# Editing an antibody Fv against a putative deaminase

The starting design is an antibody Fv modelled against a putative 2-iminobutanoate/2-iminopropanoate deaminase, where it sits across a helix and a neighbouring strand.

Target: MVFLSGCIPLVPETMKVIEGGIEEQTRQAFRNFQAVLKASGCTTNDVVKTTVFLQSLGDFGKVNEIYAEIFGEHKPARSCVEVAKLPLGVLFEIEGIAVRK

Starting design: VH: EVQLQESGPSLVKPSQTLSLTCSVTGDSDTGPMESWIRKFPGNKLEYMGYIMSEANIGYHPSLKSRISITRDTSKNQYYLQLNSVTTEDTATYYCARNIMDYWGQGTSVTVSS VL: DIVLTQSPATLSVTPGDSVSLSCRASQSISDYLHWYQQKSHESPRLLIKYATTLASGIPSRFSGSGSGTDFTLSINSVETEDFGMYFCQQLRSFPFTFGGGTKLEIK

The predicted pose of the binder on its target:
Amino acid sequence: MVFLSGCIPLVPETMKVIEGGIEEQTRQAFRNFQAVLKASGCTTNDVVKTTVFLQSLGDFGKVNEIYAEIFGEHKPARSCVEVAKLPLGVLFEIEGIAVRK
Amino acid sequence: EVQLQESGPSLVKPSQTLSLTCSVTGDSDTGPMESWIRKFPGNKLEYMGYIMSEANIGYHPSLKSRISITRDTSKNQYYLQLNSVTTEDTATYYCARNIMDYWGQGTSVTVSS
Amino acid sequence: DIVLTQSPATLSVTPGDSVSLSCRASQSISDYLHWYQQKSHESPRLLIKYATTLASGIPSRFSGSGSGTDFTLSINSVETEDFGMYFCQQLRSFPFTFGGGTKLEIK
């Protein structure tokens, strides 16, 4: 069982939050999430649970489109919550649980 | 081609509980947000609440003491329960998916003795 | 709660006219505003997402503009199928309130 700590929209090369709004941040956080999965010998198809943190629930529609694109036909159990404040003022954070084969 | 359809009684007596069902078909979404909205006589719309998971439900503050939104994911159904209704709860009730991309047909409910 | 004020309440026009409908928020909502159309005996239909983005399948004669507190829905050359009710909705802060609506009717 692999536990993926919260991935935020940091650009790995600069260690700064990616410029842009919710769409750019969501995609960068997912790139980071997929990189951690790969380093752990997993793919998105091995993910069994995700937790999505949003600064604003009104962004759900945009985030959900990207989320569905990343996971495709695979549908991990998902919790999604609106929070008062995220680290570094980011708009999106994702954590998860994967199962190695 | 997500389709939503509301069902339930069209007439409810004051002080009773209104129970409605939203049935969803054509759904391939991962973790949808389902909402209940009502339209009063006079074309006033009210956002009643949403469910995303059993741990993430939001209710309009004016309804919080008497509303319940639940789901059965095995049946792809969402439920609205509104307790202690009055004639002021007479409205057309809609379920909607996500940030209101898809709406049901609506079901007209009259609260009358 | 964030209050949305739509004006005018009723707008009477002839097919072919171009019109603008107003939605004003009681506080800034950035671009978190959707527009809906509801014709008689139909469910609401999403027209504009996030103030300016045309929803899928919506004719290009519809457009949205504004941010912050002042928003406009524009219909370029109104067609007969456009008559009905128009509502705005804010998604900045729960509860996600609606405006009172504008009725677009034939003159």
């Amino acid at each position: 069982m692999v536990f993926l700590s919260g991935c935020i929209p940091l650009v790995p090369e600069t260690m700064k939050v990616i410029e842009g709004g919710i769409e750019e941040q969501t995609r960068q956080a997912f790139r980071n999430f997929q990189a951690v999965l790969k380093a752990s010998g997993c793919t998105t198809n091995d993910v069994v649970k995700t937790t999505v943190f949003l600064q604003s629930l009104g962004d759900f529609g945009k985030v959900n489109e990207i989320y569905a694109e990343i996971f495709g036909e695979h549908k991990p159990a998902r919790s999604c919550v609106e929070v008062a404040k995220l680290p570094l003022g980011v708009l999106f954070e994702i954590e998860g649980i994967a199962v190695r084969k | 081609e997500v389709q939503l359809q509301e069902s339930g009684p069209s007439l409810v007596k004051p002080s009773q509980t209104l129970s409605l069902t939203c049935s969803v078909t054509g759904d391939s979404d991962t973790g949808p947000m389902e909402s209940w909205i009502r339209k009063f006589p006079g074309n006033k719309l009210e956002y009643m609440g949403y469910i995303m998971s059993e741990a993430n439900i939001g209710y309009h503050p004016s309804l919080k003491s008497r509303i319940s939104i639940t789901r059965d994911t095995s049946k792809n159904q969402y439920y609205l329960q509104l307790n202690s209704v009055t004639t002021e709860d007479t409205a057309t009730y809609y379920c909607a998916r996500n940030i209101m991309d898809y709406w049901g047909q609506g079901t007209s409910v009259t609260v009358s003795s | 709660d964030i209050v949305l004020t739509q004006s005018p309440a009723t707008l009477s026009v002839t097919p072919g006219d171009s019109v603008s409908l107003s939605c004003r928020a009681s506080q800034s909502i950035s671009d978190y505003l959707h527009w809906y159309q509801q014709k008689s005996h139909e469910s609401p239909r999403l027209l504009i997402k996030y103030a300016t983005t045309l929803a899928s399948g919506i004719p290009s004669r519809f457009s949205g503009s504004g941010s912050g507190t002042d928003f406009t829905l524009s219909i370029n050359s109104v067609e007969t199928e456009d008559f009905g009710m128009y509502f705005c909705q804010q998604l900045r802060s729960f509860p996600f309130t609606f405006g009172g609506g504008t009725k677009l009717e034939i003159k």

All structures and binding outcomes here are computed predictions, untested by experiment. Residues are numbered sequentially along each chain, not by an antibody scheme.

On the target helix, hydrophobic Leu57 and Phe60 are covered by VH Met33, Tyr50, Met52 and Asn98, together with VL Phe96. VL Tyr32 and Tyr50 meet target Gly58, Asp59 and Lys62. Along the strand, VH Gly31 and Asn56 hydrogen-bond to target Arg78 and Cys80, respectively. This design is the first running best, and each new design edits whichever one currently holds that place.

1. The way I see it, VL Y32R is a large predicted loss for binding. In the running best, this CDR-L1 tyrosine lies against target Gly58 and Asp59 and hydrogen-bonds to the aspartate. Arginine could in principle pair with that acid, but the variant has no reliable pose. Charge may be a poor substitute for the ring's flat surface.

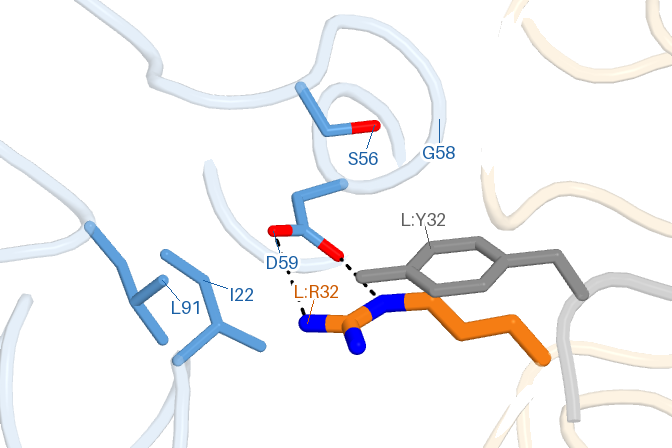
VL Y32R near target Ser56, Gly58 and Asp59, with the old side chain gray, the new one orange and target residues blue. Here and below, any dashes link polar atoms that lie close in one sampled model; the text follows the consensus of the predictions, so the two can differ.

2. Next comes VH M52F, and predicted binding worsens. The CDR-H2 methionine touches target Leu57, Phe60 and Cys80, spanning helix and strand. Phenylalanine is hydrophobic too, but its rigid ring may fit less well than a flexible chain. The modelled placement is too uncertain to say more.

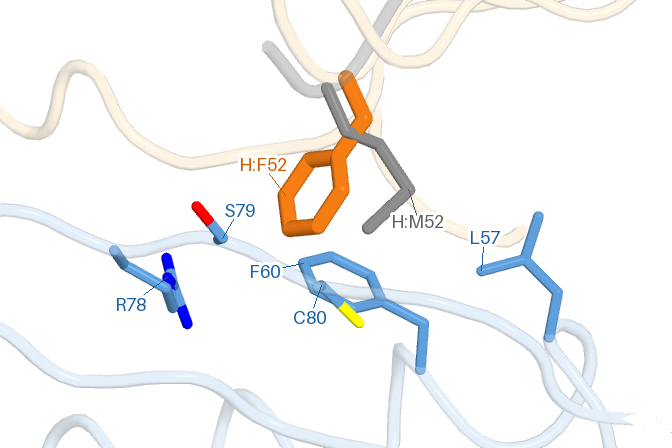
VH M52F beside target Leu57, Phe60 and Cys80.

3. The variant with VH N98D and VL Y50F is one to drop, predicted to bind far worse. VH Asn98 rests on target Phe60, while VL Tyr50 hydrogen-bonds to the target Gly58 backbone and leans on Lys62. No dependable pose emerges after the edits. A charge beside Phe60 could be costly, but this design cannot separate the two changes.

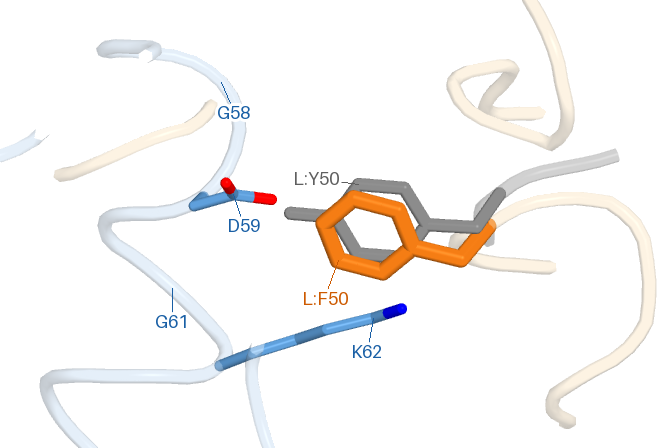
VL Y50F with target Gly58, Asp59, Gly61 and Lys62.

4. For the VL S93R variant, binding is expected to improve. The CDR-L3 serine has no lasting contact with the target. Arginine reaches target Glu82, lies along it and forms a salt bridge, while also hydrogen-bonding to the backbones of Gln55 and Val83. Its length and charge appear to suit this spot. VL Leu91 also gains a backbone hydrogen bond with target Gly58. This becomes the running best.

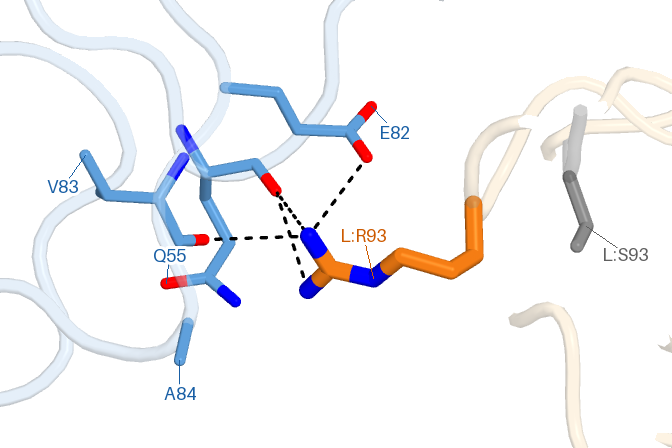
VL S93R among target Gln55, Glu82, Val83 and Ala84.

5. It would seem that VH M33L leaves predicted affinity lower. Both methionine and leucine touch target Phe60 from CDR-H1, and VL Arg92 even picks up a contact with target Gln55. The contacts do not explain the loss, though branched leucine may fit the ring less comfortably.

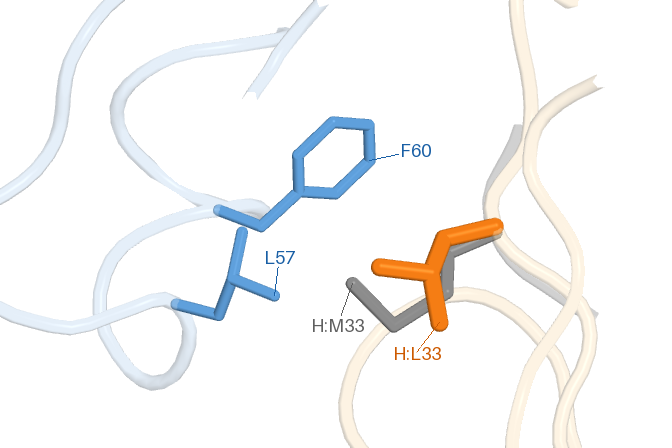
VH M33L next to target Leu57 and Phe60.

6. Assuming the binder acquires VH N56W, the complex is predicted to be far less stable. The CDR-H2 asparagine hydrogen-bonds to the backbone of target Cys80. With tryptophan, the Fv cannot be placed with confidence, which suggests too little room for a double ring so near the strand.

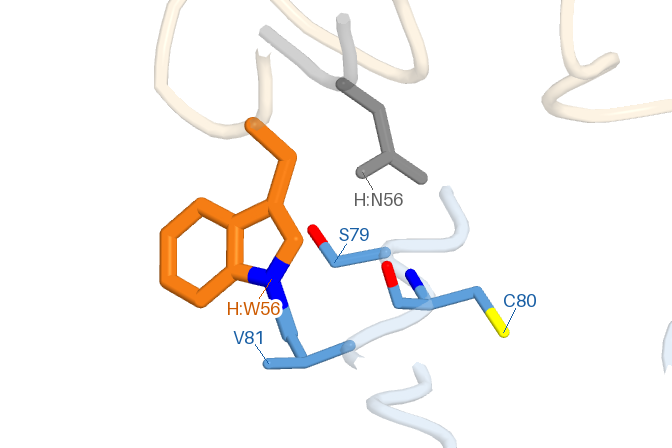
VH N56W alongside target Ser79, Cys80 and Val81.

7. As I read the prediction, VH M52D is a large loss for binding. Methionine's contacts with target Leu57, Phe60 and Cys80 give way to an uncertain pose. Aspartate is short and charged, and this greasy patch probably offers little to replace the water it would shed.

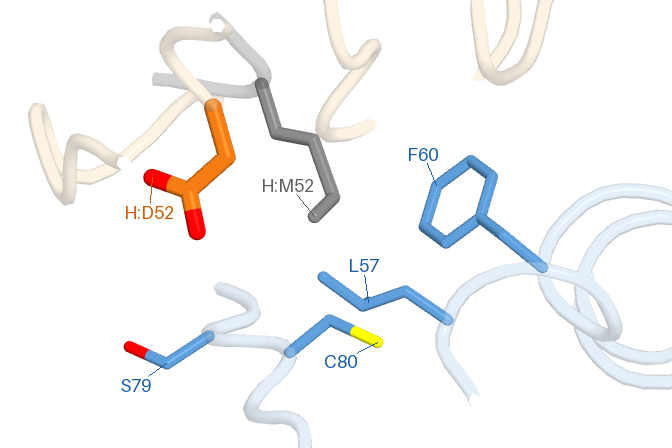
VH M52D with target Leu57, Phe60 and Cys80.

8. The edit here is VH N56S, and computed binding improves. Serine hydrogen-bonds to the target Cys80 backbone just as asparagine does, so no new contact accounts for the gain. Perhaps the shorter side chain makes the bond with less crowding. The running best now carries VH N56S and VL S93R.

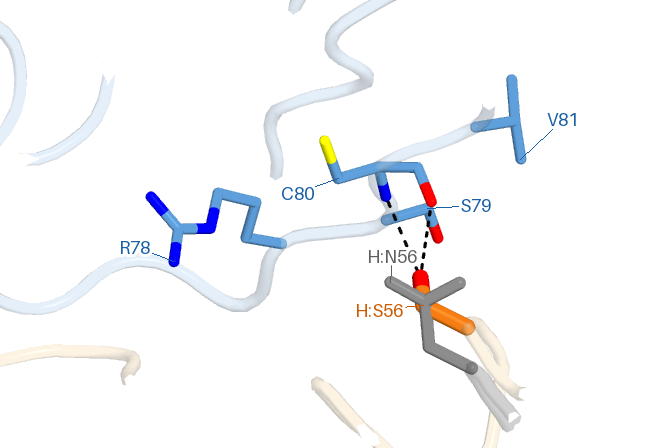
VH N56S beside target Arg78, Ser79, Cys80 and Val81.

9. The VL R92T variant is set aside, with weaker predicted binding. Either residue hydrogen-bonds to target Ser56 through its own backbone. However, VL Tyr32 loses its contact with that serine, so branched threonine may disturb how the neighbouring loops sit.

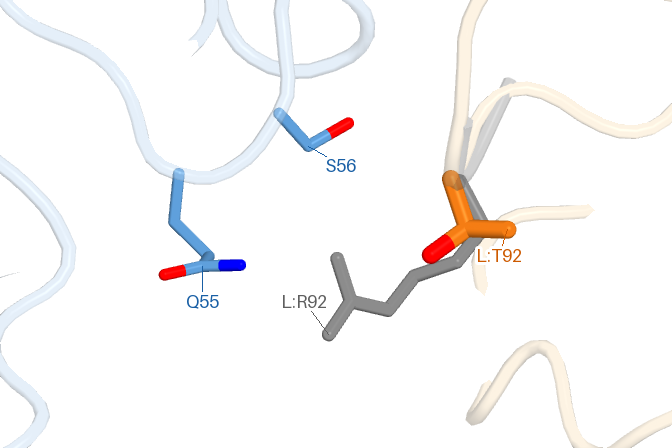
VL R92T near target Gln55 and Ser56.

10. For VH M52F, now made on the updated running best, modelled binding deteriorates. This time there is a pose to inspect. The ring keeps target Phe60 and Cys80 and adds Arg78 and Ser79, but lets go of Leu57, while VH Gly31 loses its backbone hydrogen bond to target Arg78. The new packing on the strand apparently fails to repay those losses.

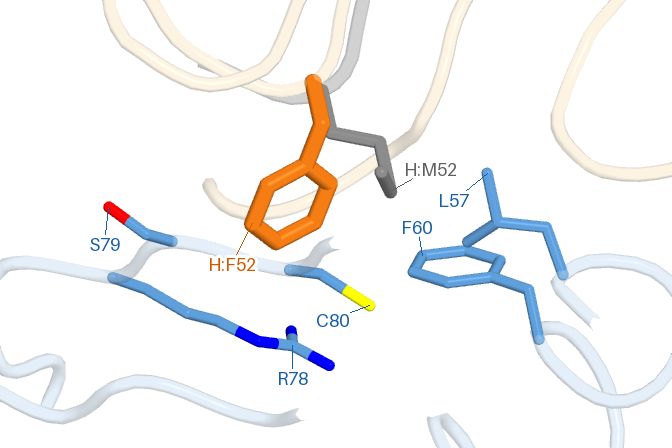
VH M52F among target Leu57, Phe60, Arg78, Ser79 and Cys80.

11. It would seem that VL L91G leaves computed affinity much lower. The backbone hydrogen bonds to target Ser56 and Gly58 survive, but leucine's packing against Gly58 disappears, as does that of VH Ile99 against target Phe60. A target glycine leaves room for a partner's side chain, and leucine probably fills it while steadying CDR-L3.

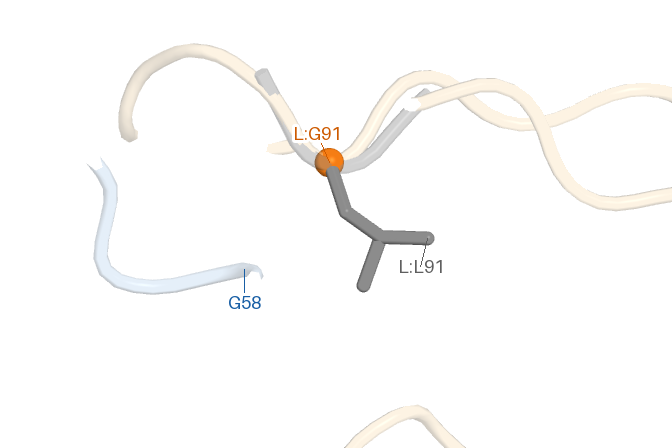
VL L91G opposite target Gly58.

12. If the binder acquires VH S53Y and VL R93S, the complex is expected to be much less stable. VH Ser53 hydrogen-bonds to the target Arg78 backbone, whereas tyrosine finds no consistent contact. Reverting VL Arg93 gives up its salt bridge and hydrogen bonds, leaving a serine that only grazes target Glu82. A new salt bridge from VH Glu54 to target Arg78 does not rescue the design. Design 4 suggests that the reversion hurts, but the tyrosine's share is unknown.

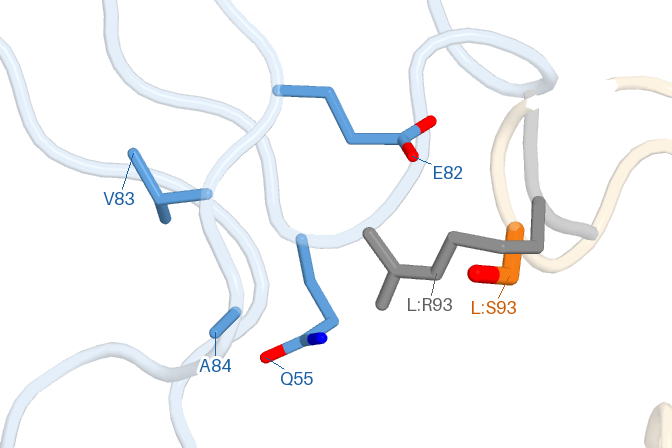
VL R93S with target Gln55, Glu82, Val83 and Ala84.

13. The way I see it, VH M33L is a predicted loss for binding on this running best too. Here both side chains touch target Leu57 and Phe60, so the contacts again offer no explanation. The repeated result hints that methionine's shape or flexibility matters.

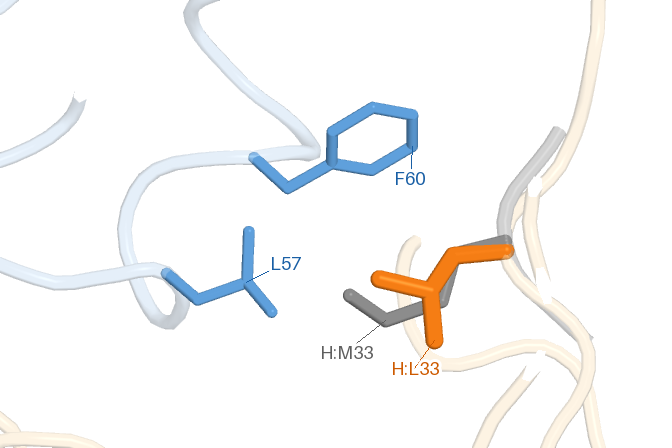
VH M33L beside target Leu57 and Phe60.

14. Turning to VL L91Y, predicted binding worsens. Tyrosine keeps the backbone hydrogen bond to target Ser56 and still covers Gly58, but loses the backbone bond to that glycine. VH Ile99 also leaves target Phe60, although VL Tyr50 gains a hydrogen bond to target Asp59. With glycine also disfavoured, this position seems to prefer leucine's intermediate size.

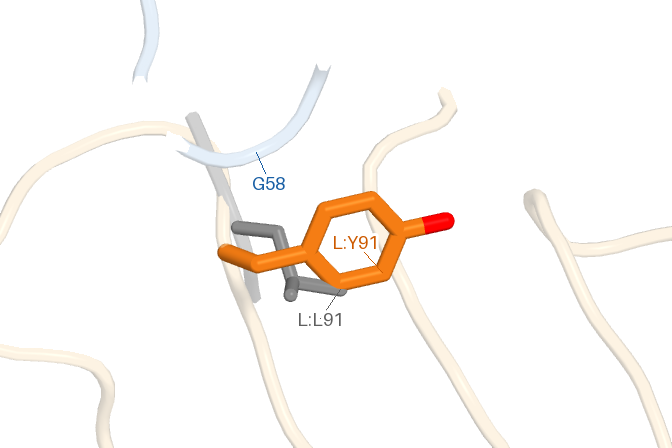
VL L91Y next to target Gly58.

15. The VL Y32R variant of the current running best is a drop, computed to bind far worse. Arginine does form a salt bridge with target Asp59, but tyrosine's packing against Ser56, Gly58 and Asp59 is gone. VL Leu91 loses its backbone bond to target Gly58, and VL Arg93 loses its bond to target Gln55 and its packing against Glu82. The ring seems to support the surrounding interface.

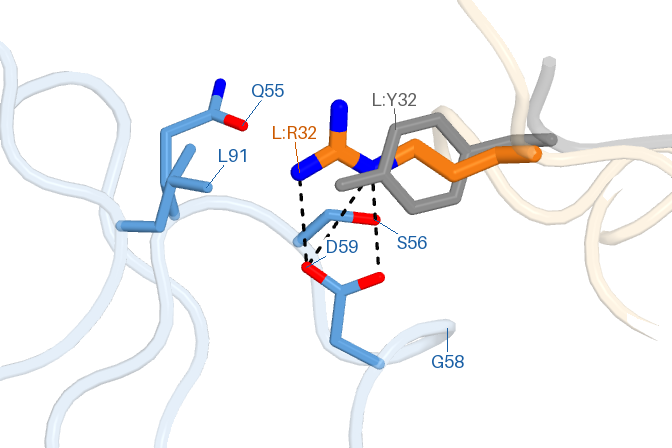
VL Y32R near target Gln55, Ser56, Gly58 and Asp59.

16. For the variant with VL Y50F and VL F94W, binding is predicted to improve. VL Phe50 stays against target Lys62 without the hydroxyl that bonded to Gly58, and VL Trp94 keeps phenylalanine's backbone hydrogen bond to target Glu82. VH Ile99 loses touch with target Phe60, and VL Tyr32 with target Gly58. These contacts do not explain the gain, and neither edit can be credited alone. Both join the running best.

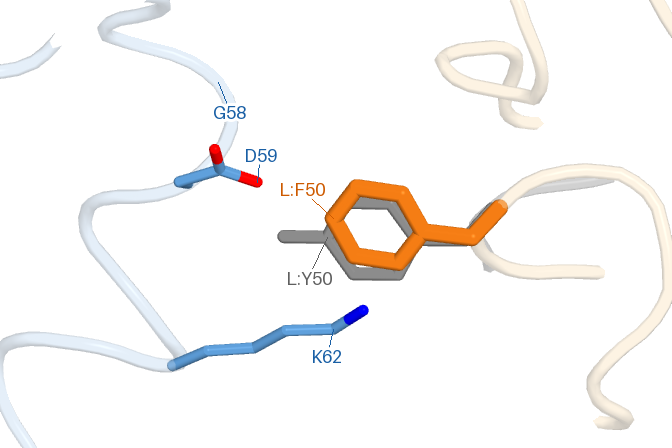
VL Y50F beside target Gly58, Asp59 and Lys62.

17. It would seem that VL F96Y leaves predicted affinity far lower. The ring still rests on target Leu57, and tyrosine adds hydrogen bonds to that residue's backbone and to Glu82, which it also packs against. Meanwhile, VL Leu91 and Arg92 lose backbone bonds to target Gly58 and Ser56, respectively, and VH Ile99 comes away from Gly58. Accommodating the hydroxyl may pull CDR-L3 out of position.

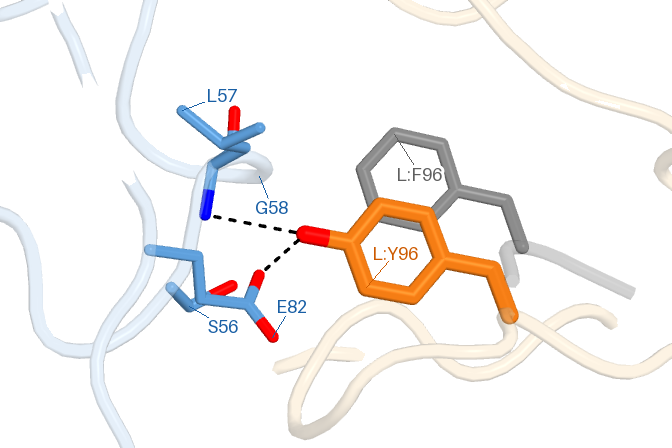
VL F96Y among target Ser56, Leu57, Gly58 and Glu82.

The overall best is design 16, carrying VH N56S with VL Y50F, S93R and F94W. It is predicted to bind far better than the start, with moderate confidence in the modelled interface.

Final design: VH: EVQLQESGPSLVKPSQTLSLTCSVTGDSDTGPMESWIRKFPGNKLEYMGYIMSEASIGYHPSLKSRISITRDTSKNQYYLQLNSVTTEDTATYYCARNIMDYWGQGTSVTVSS VL: DIVLTQSPATLSVTPGDSVSLSCRASQSISDYLHWYQQKSHESPRLLIKFATTLASGIPSRFSGSGSGTDFTLSINSVETEDFGMYFCQQLRRWPFTFGGGTKLEIK

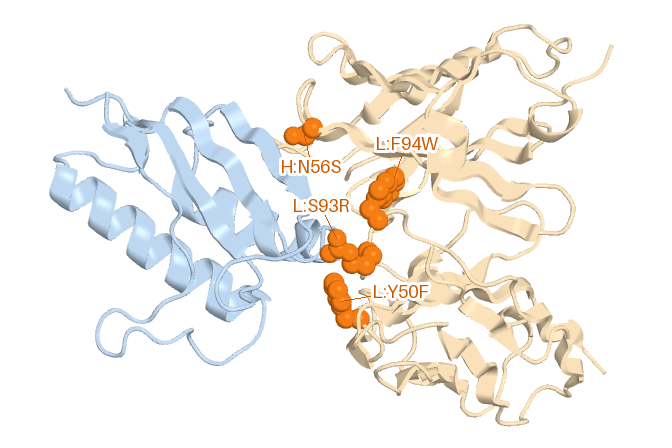
The final complex, with the target pale blue, the binder pale orange and side chains that differ from the start as orange spheres.

What does this target want from a binder? Over target Leu57 and Phe60, the predictions favour hydrophobic cover of a particular shape: flexible methionines at VH 33 and 52, and phenylalanine at VL 96. Around target Ser56, Gly58 and Asp59, they favour tyrosine at VL 32, leucine at VL 91 and arginine at VL 92, with the CDR-L3 backbone hydrogen bonds intact.

Along the strand, they favour a small polar side chain at VH 56 for the target Cys80 backbone, and a long, positive one at VL 93 for target Glu82. VL Phe50 and Trp94 are supported only as a pair.

The predictions argue against an acid or a rigid ring at VH 52, leucine at VH 33, bulk at VH 56, and a much smaller or larger residue at VL 91. They also disfavour adding a salt bridge or hydrogen bond at the expense of neighbouring contacts, as with arginine at VL 32 and tyrosine at VL 96.